# Swapping nanobody side chains against DNA polymerase III subunit beta

The surface this nanobody covers is mostly helical, with a patch of leucine and alanine beside a row of acidic side chains. It belongs to DNA polymerase III subunit beta from Chromatiaceae, and the sequence used here may be just one domain. Every structure and outcome below is predicted by computer, and none has been measured.

Target: MGAAMTPDSLTLDAARRFLDTVASLYPFRQAWLFGSRARGDARPDSDLDIALLLKGPRGAFIPAKLALDDLAYDVLLETGIHIQPLPLWQDDWDLPETFPNPALIAAIRREGVPL

Starting nanobody: EVQLVESGGGLVQPGGSLRLSCAASGRTSGLRRMAWFRQAPGQEREFVAGILVRVGVTLYADSVRGRFTNSRDNSKNTLYLQMNSLRAEDTAVYYCAAKTLAKSGNLTNENAWQYWGQGTLVTVSS

Here is the predicted structure of the unmutated complex.
Amino acid sequence: MGAAMTPDSLTLDAARRFLDTVASLYPFRQAWLFGSRARGDARPDSDLDIALLLKGPRGAFIPAKLALDDLAYDVLLETGIHIQPLPLWQDDWDLPETFPNPALIAAIRREGVPL
Amino acid sequence: EVQLVESGGGLVQPGGSLRLSCAASGRTSGLRRMAWFRQAPGQEREFVAGILVRVGVTLYADSVRGRFTNSRDNSKNTLYLQMNSLRAEDTAVYYCAAKTLAKSGNLTNENAWQYWGQGTLVTVSS
């Protein structure tokens, strides 16, 4: 088993810009890098997958996803890095069987890099 | 190149309602974000509500969530703030803000915004 790769400075800068934009508008408990960049098998043009564990009661996924994508677009224009945000709520994290893709939650738990 | 004019302020009793309008004119096709801020005497401008113009998603400060509704009429380039259940602490000059630049950063910070209106006074008497 290979060691998890540490995210490069460009990846960390893009993630920080995104999380700073999000934090005051969508307060979150935790964020993780996941997907190919967390596994260390990303291409230079791979998306930056970020899971966000949002505070508060479970909201509607699609409006949250649309808003986060729109905020991520600013980071794309600034850095050239395409962020794919995934909103989650505590119930999704605690009870993954109720999430449409439970395997995705399991992958974040296994491979996710805290941000 | 974007001008913002607020209207609708006035004197209202606690528990009452007001609706604020912000008319945008000029080069409005590039608007990405609009917001309401407010400023009570001796205080900094405080974020109240925002809208992500392209997707129509609205955002609220915790102090107004559930009482205020932010909305936008794209055909008139007008942002509205419906304020219900008003309290004395809502007394302030309300400002409309807008931005066209795609720039990350804390959108509740007044320094993130390019264009500002002149403000409209809301007084909640108690």
């Amino acid at each position: 088993m290979g060691a998890a790769m540490t995210p490069d400075s460009l990846t960390l800068d893009a993630a920080r810009r995104f999380l700073d934009t999000v934090a005051s508008l969508y307060p979150f408990r935790q964020a993780w890098l996941f997907g190919s960049r967390a596994r260390g098998d990303a291409r230079p043009d791979s998306d930056l997958d970020i899971a966000l564990l949002l505070k508060g009661p479970r909201g509607a996924f699609i409006p949250a996803k649309l808003a986060l994508d729109d905020l991520a677009y600013d980071v794309l224009l600034e850095t050239g890095i395409h962020i794919q945000p995934l909103p989650l709520w505590q119930d999704d994290w605690d009870l993954p069987e109720t999430f449409p893709n439970p395997a995705l939650i399991a992958a974040i738990r296994r491979e996710g890099v805290p941000l | 190149e974007v001008q913002l004019v607020e209207s609708g302020g006035g004197l209202v009793q606690p528990g009452g309602s007001l609706r604020l309008s912000c008319a945008a004119s000029g080069r409005t096709s590039g608007l990405r974000r609009m917001a309401w801020f407010r400023q009570a005497p001796g205080q900094e401008r405080e974020f109240v509500a925002g809208i992500l113009v392209r997707v129509g998603v609205t955002l609220y400060a915790d102090s107004v969530r559930g009482r205020f509704t932010n909305s936008r009429d794209n055909s008139k380039n007008t942002l509205y703030l419906q304020m219900n259940s008003l309290r004395a602490e809502d007394t302030a000059v309300y400002y409309c803000a807008a931005k066209t630049l795609a720039k990350s950063g804390n959108l509740t910070n007044e320094n993130a915004w390019q264009y500002w209106g002149q403000g409209t006074l809301v007084t909640v008497s108690s």

Numbering runs sequentially along each chain, without an antibody scheme. At the start, the binder's CDR1 loop forms salt bridges from R32 to target D74 and from R33 to target D70 and D74. In CDR2, binder L52 rests against target A67, D70 and L71. CDR3 reaches from target L77 and E78 across to R17, T21, S24 and L25.

Each round makes one or more swaps in the best design so far, called the parent, and is judged against it.

## Round 1: V57T

With V57T in CDR2, the modelled interface improves. Threonine is about the size of valine and sits against target A67 just as valine does, while binder F47 loses touch with target L25, and binder L59 with target Y26. A hydroxyl may suit a partly exposed spot, but the contacts do not explain the gain. The swap is carried forward.

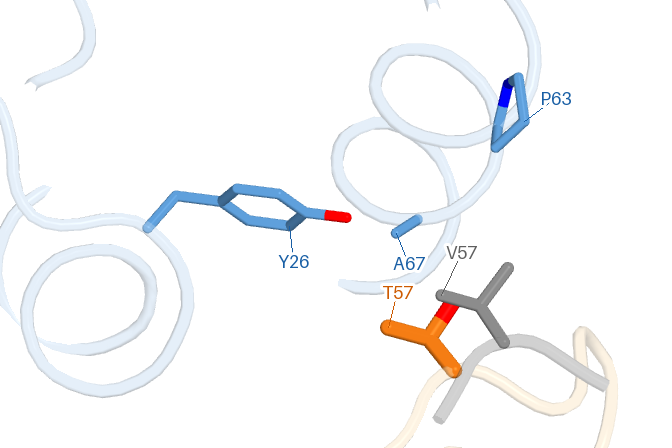
V57T near target Y26, P63 and A67, with the old side chain gray, the new one orange and target residues blue. Each close-up shows one of several predicted models, with close polar atoms joined by dashes; the discussion ignores those that don't recur across predictions.

## Round 2: L52D

L52D, also in CDR2, makes the modelled interface deteriorate sharply. The parent's leucine nestles against target L25, A67 and L71, whereas the variant cannot be placed reliably. Aspartate probably pays heavily for shedding water in this greasy patch, especially near the target's negative D70. Leucine stays.

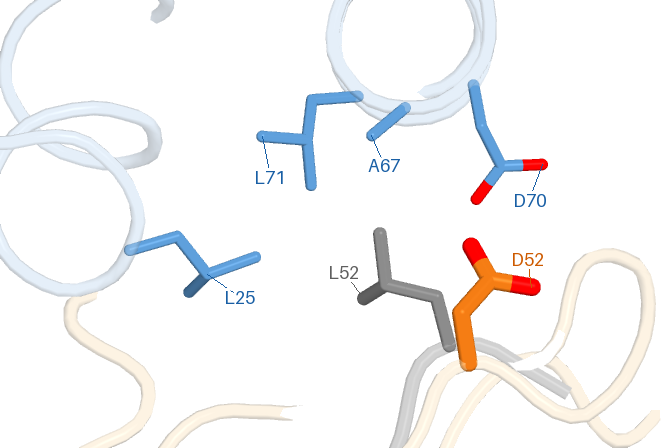
L52D laid onto the parent's pose, with target L25, A67, D70 and L71.

## Round 3: L31I/T108R/A112Y

The modelled interface improves with L31I in CDR1 and T108R/A112Y in CDR3. Where binder T108 only grazes target S24, the longer arginine lies against it and hydrogen-bonds to its backbone. Binder Y112 brushes target D74, which alanine does not reach, and position 31 has no lasting contact either way.

Elsewhere, binder V55 picks up target L66, and binder L107 gains a backbone hydrogen bond to target S24. No single swap can take the credit, and all three join the parent.

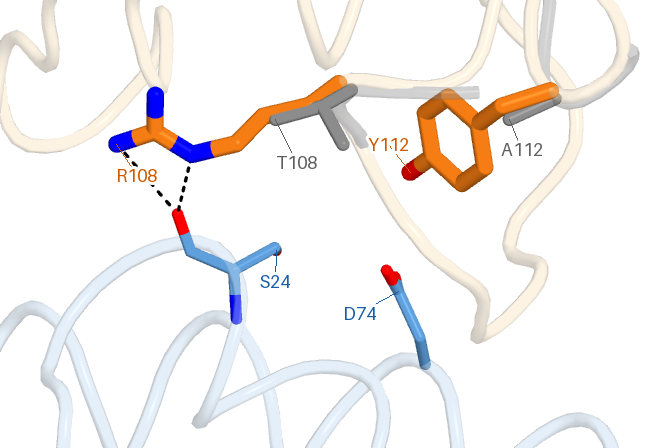
T108R and A112Y with target S24 and D74.

## Round 4: A102N/N106S/L107I

After A102N/N106S/L107I in CDR3, the modelled interface deteriorates badly. In the parent, A102 fits against target D74 and L77, N106 skims target S24, and the backbone of L107 bonds to that same serine. The variant has no dependable pose. Asparagine may crowd the alanine's site, or isoleucine's branch near the backbone may bend the loop, but these effects cannot be separated. The set is dropped.

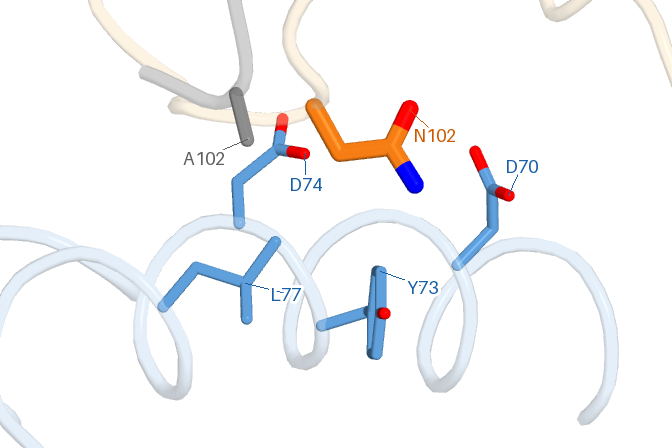
A102N laid onto the parent's pose, with target D70, Y73, D74 and L77.

## Round 5: M34E/T100S/N109S

M34E/T100S/N109S leaves the modelled interface about the same. Binder position 34 in CDR1 and positions 100 and 109 in CDR3 make no regular contact with the target before or after, which may be why even an added charge passes unnoticed. The parent stands.

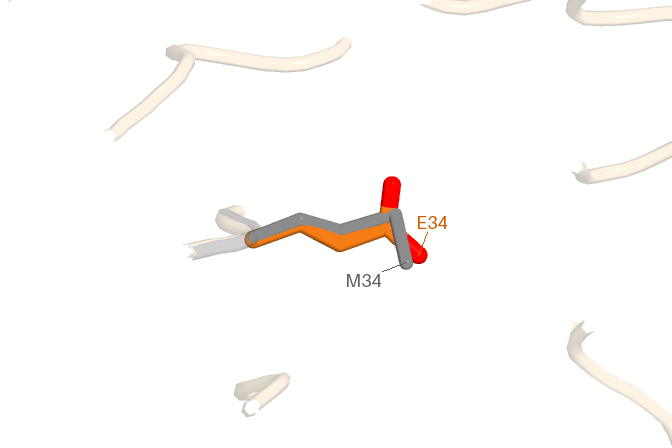
M34E, with no target residue near enough to draw.

## Round 6: R54Q/T57L/L59D

Under the CDR2 swaps R54Q/T57L/L59D, the modelled interface deteriorates severely. The parent's R54 lightly touches target D70 and Y73, its T57 meets target L25 and A67, and its L59 also covers that leucine.

The variant docks differently: its Q54 hydrogen-bonds to target K65 and lies against target Q84 and L86, its L57 finds target I62, and its D59 has no stable partner. Losing a positive charge near acids and putting a negative one beside leucine could both disfavor the original pose. None of these swaps is kept.

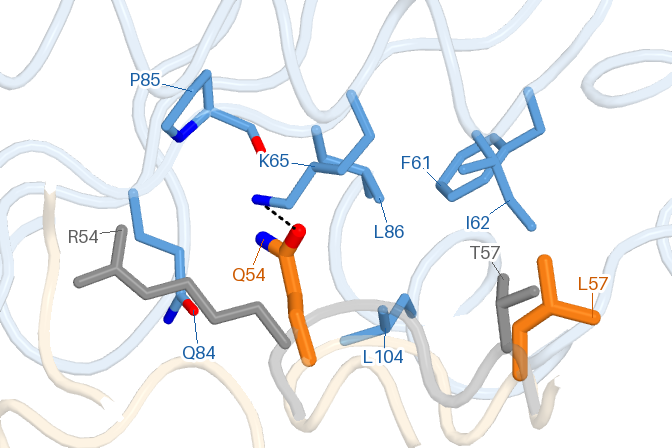
R54Q and T57L, with the parent laid onto the variant's pose, near target I62, K65, Q84 and L86.

## Round 7: N109S

On its own, N109S makes no real difference to the modelled interface. Neither asparagine nor serine at this CDR3 position holds a contact with the target, in agreement with round 5. The parent keeps its asparagine.

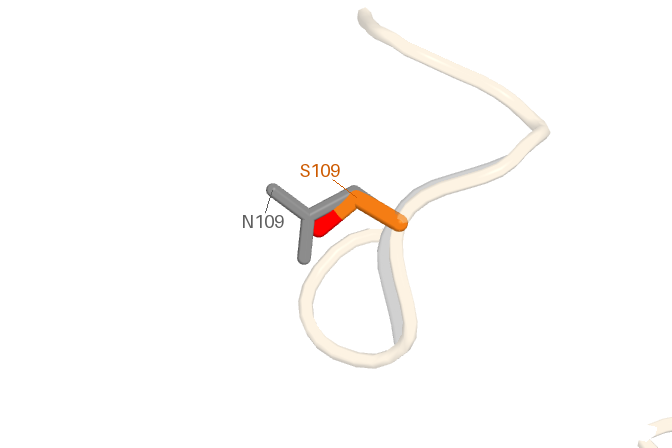
N109S, with no target residue within drawing range.

## Round 8: G105K

The modelled interface deteriorates steeply with G105K in CDR3. The parent's glycine makes a backbone hydrogen bond to target T21, but with lysine the prediction settles on no convincing arrangement. Glycine can approach a helix closely and adopt backbone angles that other residues find costly, and either property may matter here. Glycine is retained.

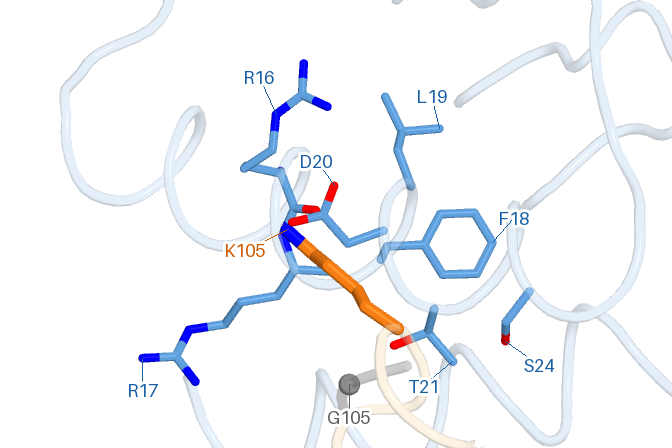
G105K laid onto the parent's pose, near target R17, D20, T21 and S24.

## Round 9: L52F/T57P/R108W

L52F/T57P/R108W causes the modelled interface to deteriorate greatly. The nanobody takes another pose, with its residue 52 leaving target A67 and L71 for F61, I62, K65 and L66. Binder residue 57 trades target L25 and A67 for F61 and P100, and binder W108 loses the arginine's hold on target S24. Bulky rings and a backbone-restricting proline may together spoil the original fit. The parent is unchanged.

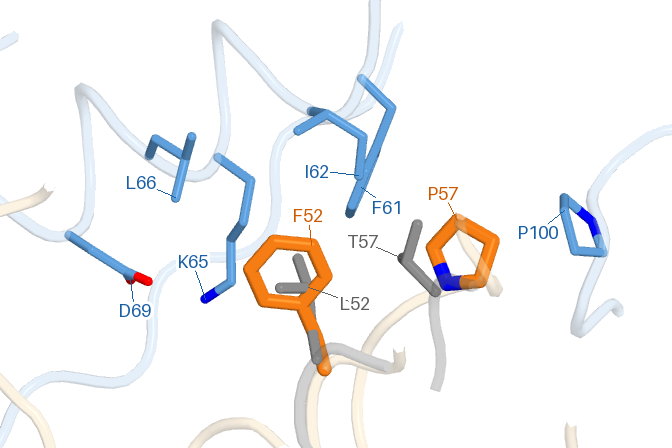
L52F and T57P, with the parent laid onto the variant's pose, near target F61, I62, K65, L66 and P100.

## Round 10: R33K/T57I/R108K

With R33K/T57I/R108K, the modelled interface holds roughly steady. Binder K33 keeps the salt bridge to target D74 but not D70, which now pairs with binder R54. Binder I57 leaves target L25 and meets target P63 and L66 as well as A67, while binder K108 preserves the bond to the backbone of target S24.

Binder A102 loses target D74, and binder L107 loses its backbone bond to target S24. With all charges conserved, gains and losses plausibly cancel. The swaps are not adopted.

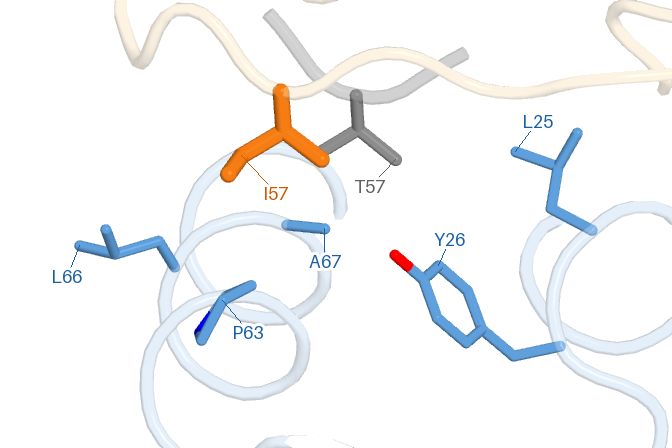
T57I with target L25, Y26, P63, L66 and A67.

## Round 11: M34E/K99R/W113Y

Combine M34E in CDR1 with K99R/W113Y in CDR3, and the modelled interface improves. None of these positions consistently touches the target in either design, though binder L107 now leans on target T21. The swaps may alter how the loops are supported, but direct contacts do not explain the result. M34E also appears in the neutral round 5, and its own contribution remains unknown. All three pass into the parent.

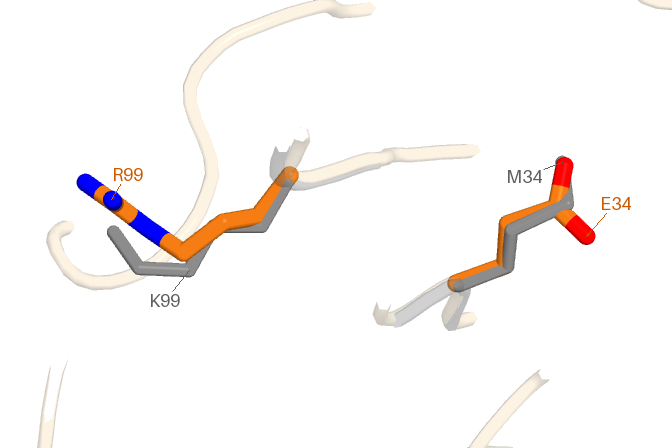
M34E and K99R, with no target residue close enough to show.

## Round 12: A102G

The modelled interface is essentially unchanged by A102G in CDR3. Without the methyl group, snug contact with target D74 and L77 fades to a light touch on those residues and E78. Binder R32 gains a salt bridge to target D70 and a hydrogen bond to its backbone, while binder V55 loses target L66. The new polar contacts may offset the looser packing. Alanine remains in the parent.

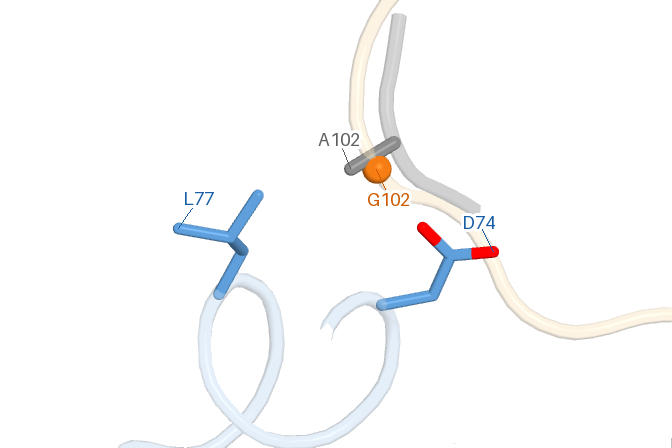
A102G with target D74 and L77.

## Round 13: L101K/N109S/Q114E

L101K/N109S/Q114E keeps the modelled interface about level. These CDR3 positions have no persistent target contact before or after, so the new charges are probably accommodated by water. The set is left behind.

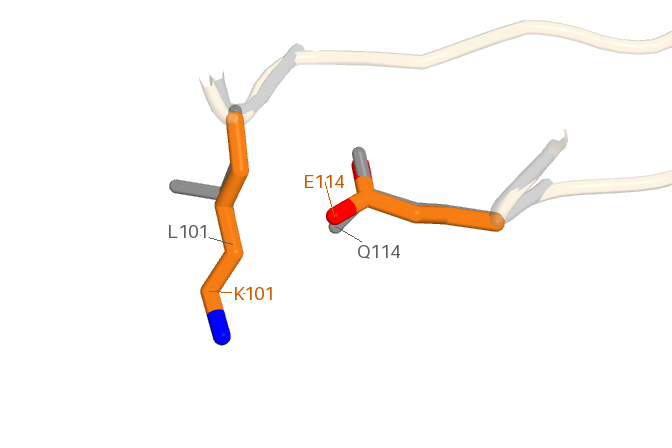
L101K and Q114E, with no target residue near enough to include.

## Round 14: L52F/T58I/L107N

With L52F/T58I in CDR2 and L107N in CDR3, the modelled interface deteriorates by a wide margin. Binder F52 still meets target A67 and L71 and adds L25 and D70, so touching more residues is no guarantee of a better design. Binder I58 loses threonine's faint contact with target L25, and binder T57 lets go of that leucine too.

Binder N107 lies against target L25, giving up the packing on target T21 and the backbone bond to target S24. That loss may be costly, or phenylalanine may fit poorly, as round 9 also allows. The parent carries on as it is.

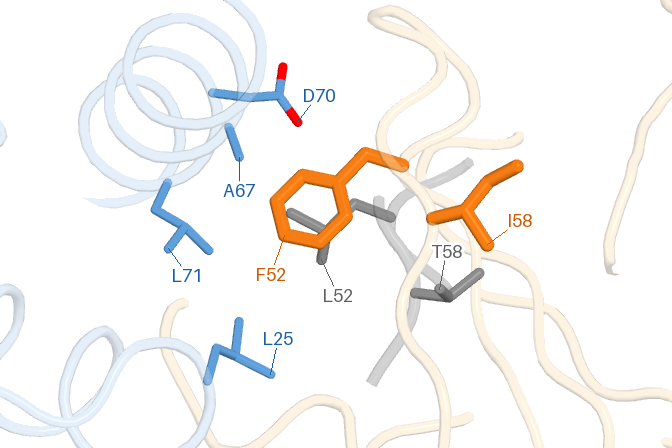
L52F and T58I with target L25, A67, D70 and L71.

## Round 15: R108K

R108K alone leaves the modelled interface much as it is. The lysine only brushes target S24 and lacks the arginine's hydrogen bond to its backbone. That bond therefore seems dispensable here, a reason for caution in crediting it with the gain in round 3. The parent retains arginine.

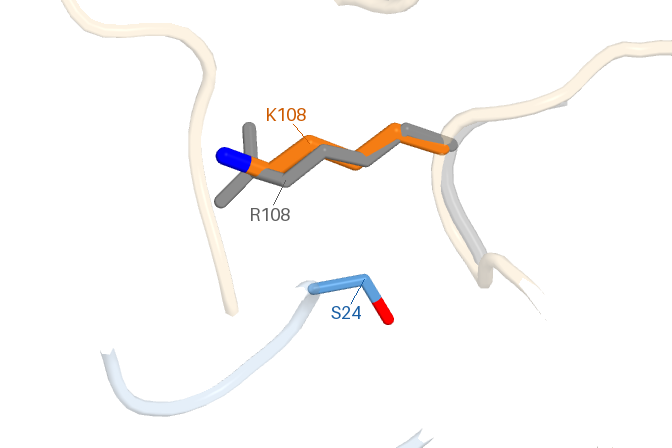
R108K with target S24.

## Round 16: T57I/T58M/G105D

The modelled interface deteriorates heavily under T57I/T58M/G105D. The pose shifts, taking binder residue 57 from target L25 and A67 to F61, I62 and P100. Binder M58 loses the slight touch on target L25, and binder D105 lacks the backbone bond to target T21. Since T57I is tolerated in round 10 and replacing the glycine is damaging by itself in round 8, G105D is the likeliest cause, though it is not isolated. The swaps are discarded.

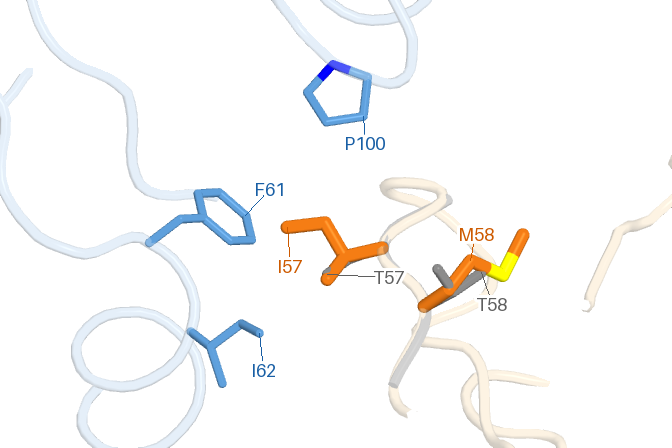
T57I and T58M, with the parent laid onto the variant's pose, near target F61, I62 and P100.

## The resulting design: L31I/M34E/V57T/K99R/T108R/A112Y/W113Y

The best design is the parent from round 11, which also carries the swaps of rounds 1 and 3. Its modelled interface improves greatly on the starting one and is predicted with confidence.

Final nanobody: EVQLVESGGGLVQPGGSLRLSCAASGRTSGIRREAWFRQAPGQEREFVAGILVRVGTTLYADSVRGRFTNSRDNSKNTLYLQMNSLRAEDTAVYYCAARTLAKSGNLRNENYYQYWGQGTLVTVSS

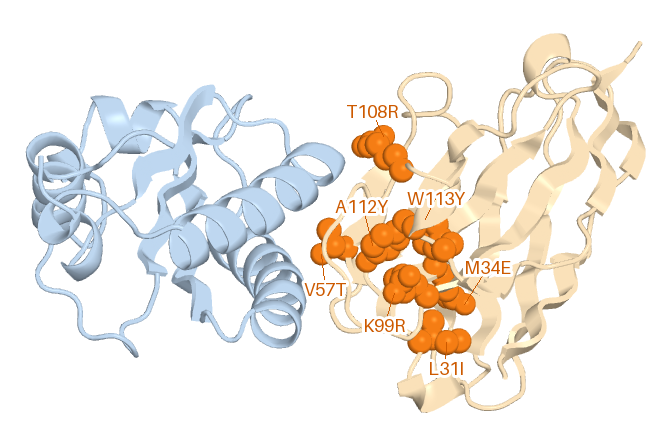
The whole final complex, with the target pale blue, the binder pale orange and side chains that differ from the start as orange spheres.

## What this target wants from a binder

The predictions favor positive side chains at binder positions 32 and 33, facing target D70 and D74. Over target L25, L66, A67 and L71, they favor uncharged side chains of moderate size: binder L52, V55, T57 and L59. Threonine at 57 is the only swap shown to help by itself.

In CDR3, they favor a small residue at binder 102 beside target D74 and L77, and glycine at binder 105 against target T21. Binder S104, never varied, hydrogen-bonds to target E78, and binder L107 spans target T21 and S24. Arginine or lysine serves at binder 108. Positions away from the contact surface can also help in combination.

The clearest things to avoid in the binder are aspartate at 52 and a large side chain at 105. Phenylalanine at 52, leucine or proline at 57, aspartate at 59 or 105, and replacements for T58 or L107 are also suspect, although their poor predictions all come in company with other swaps.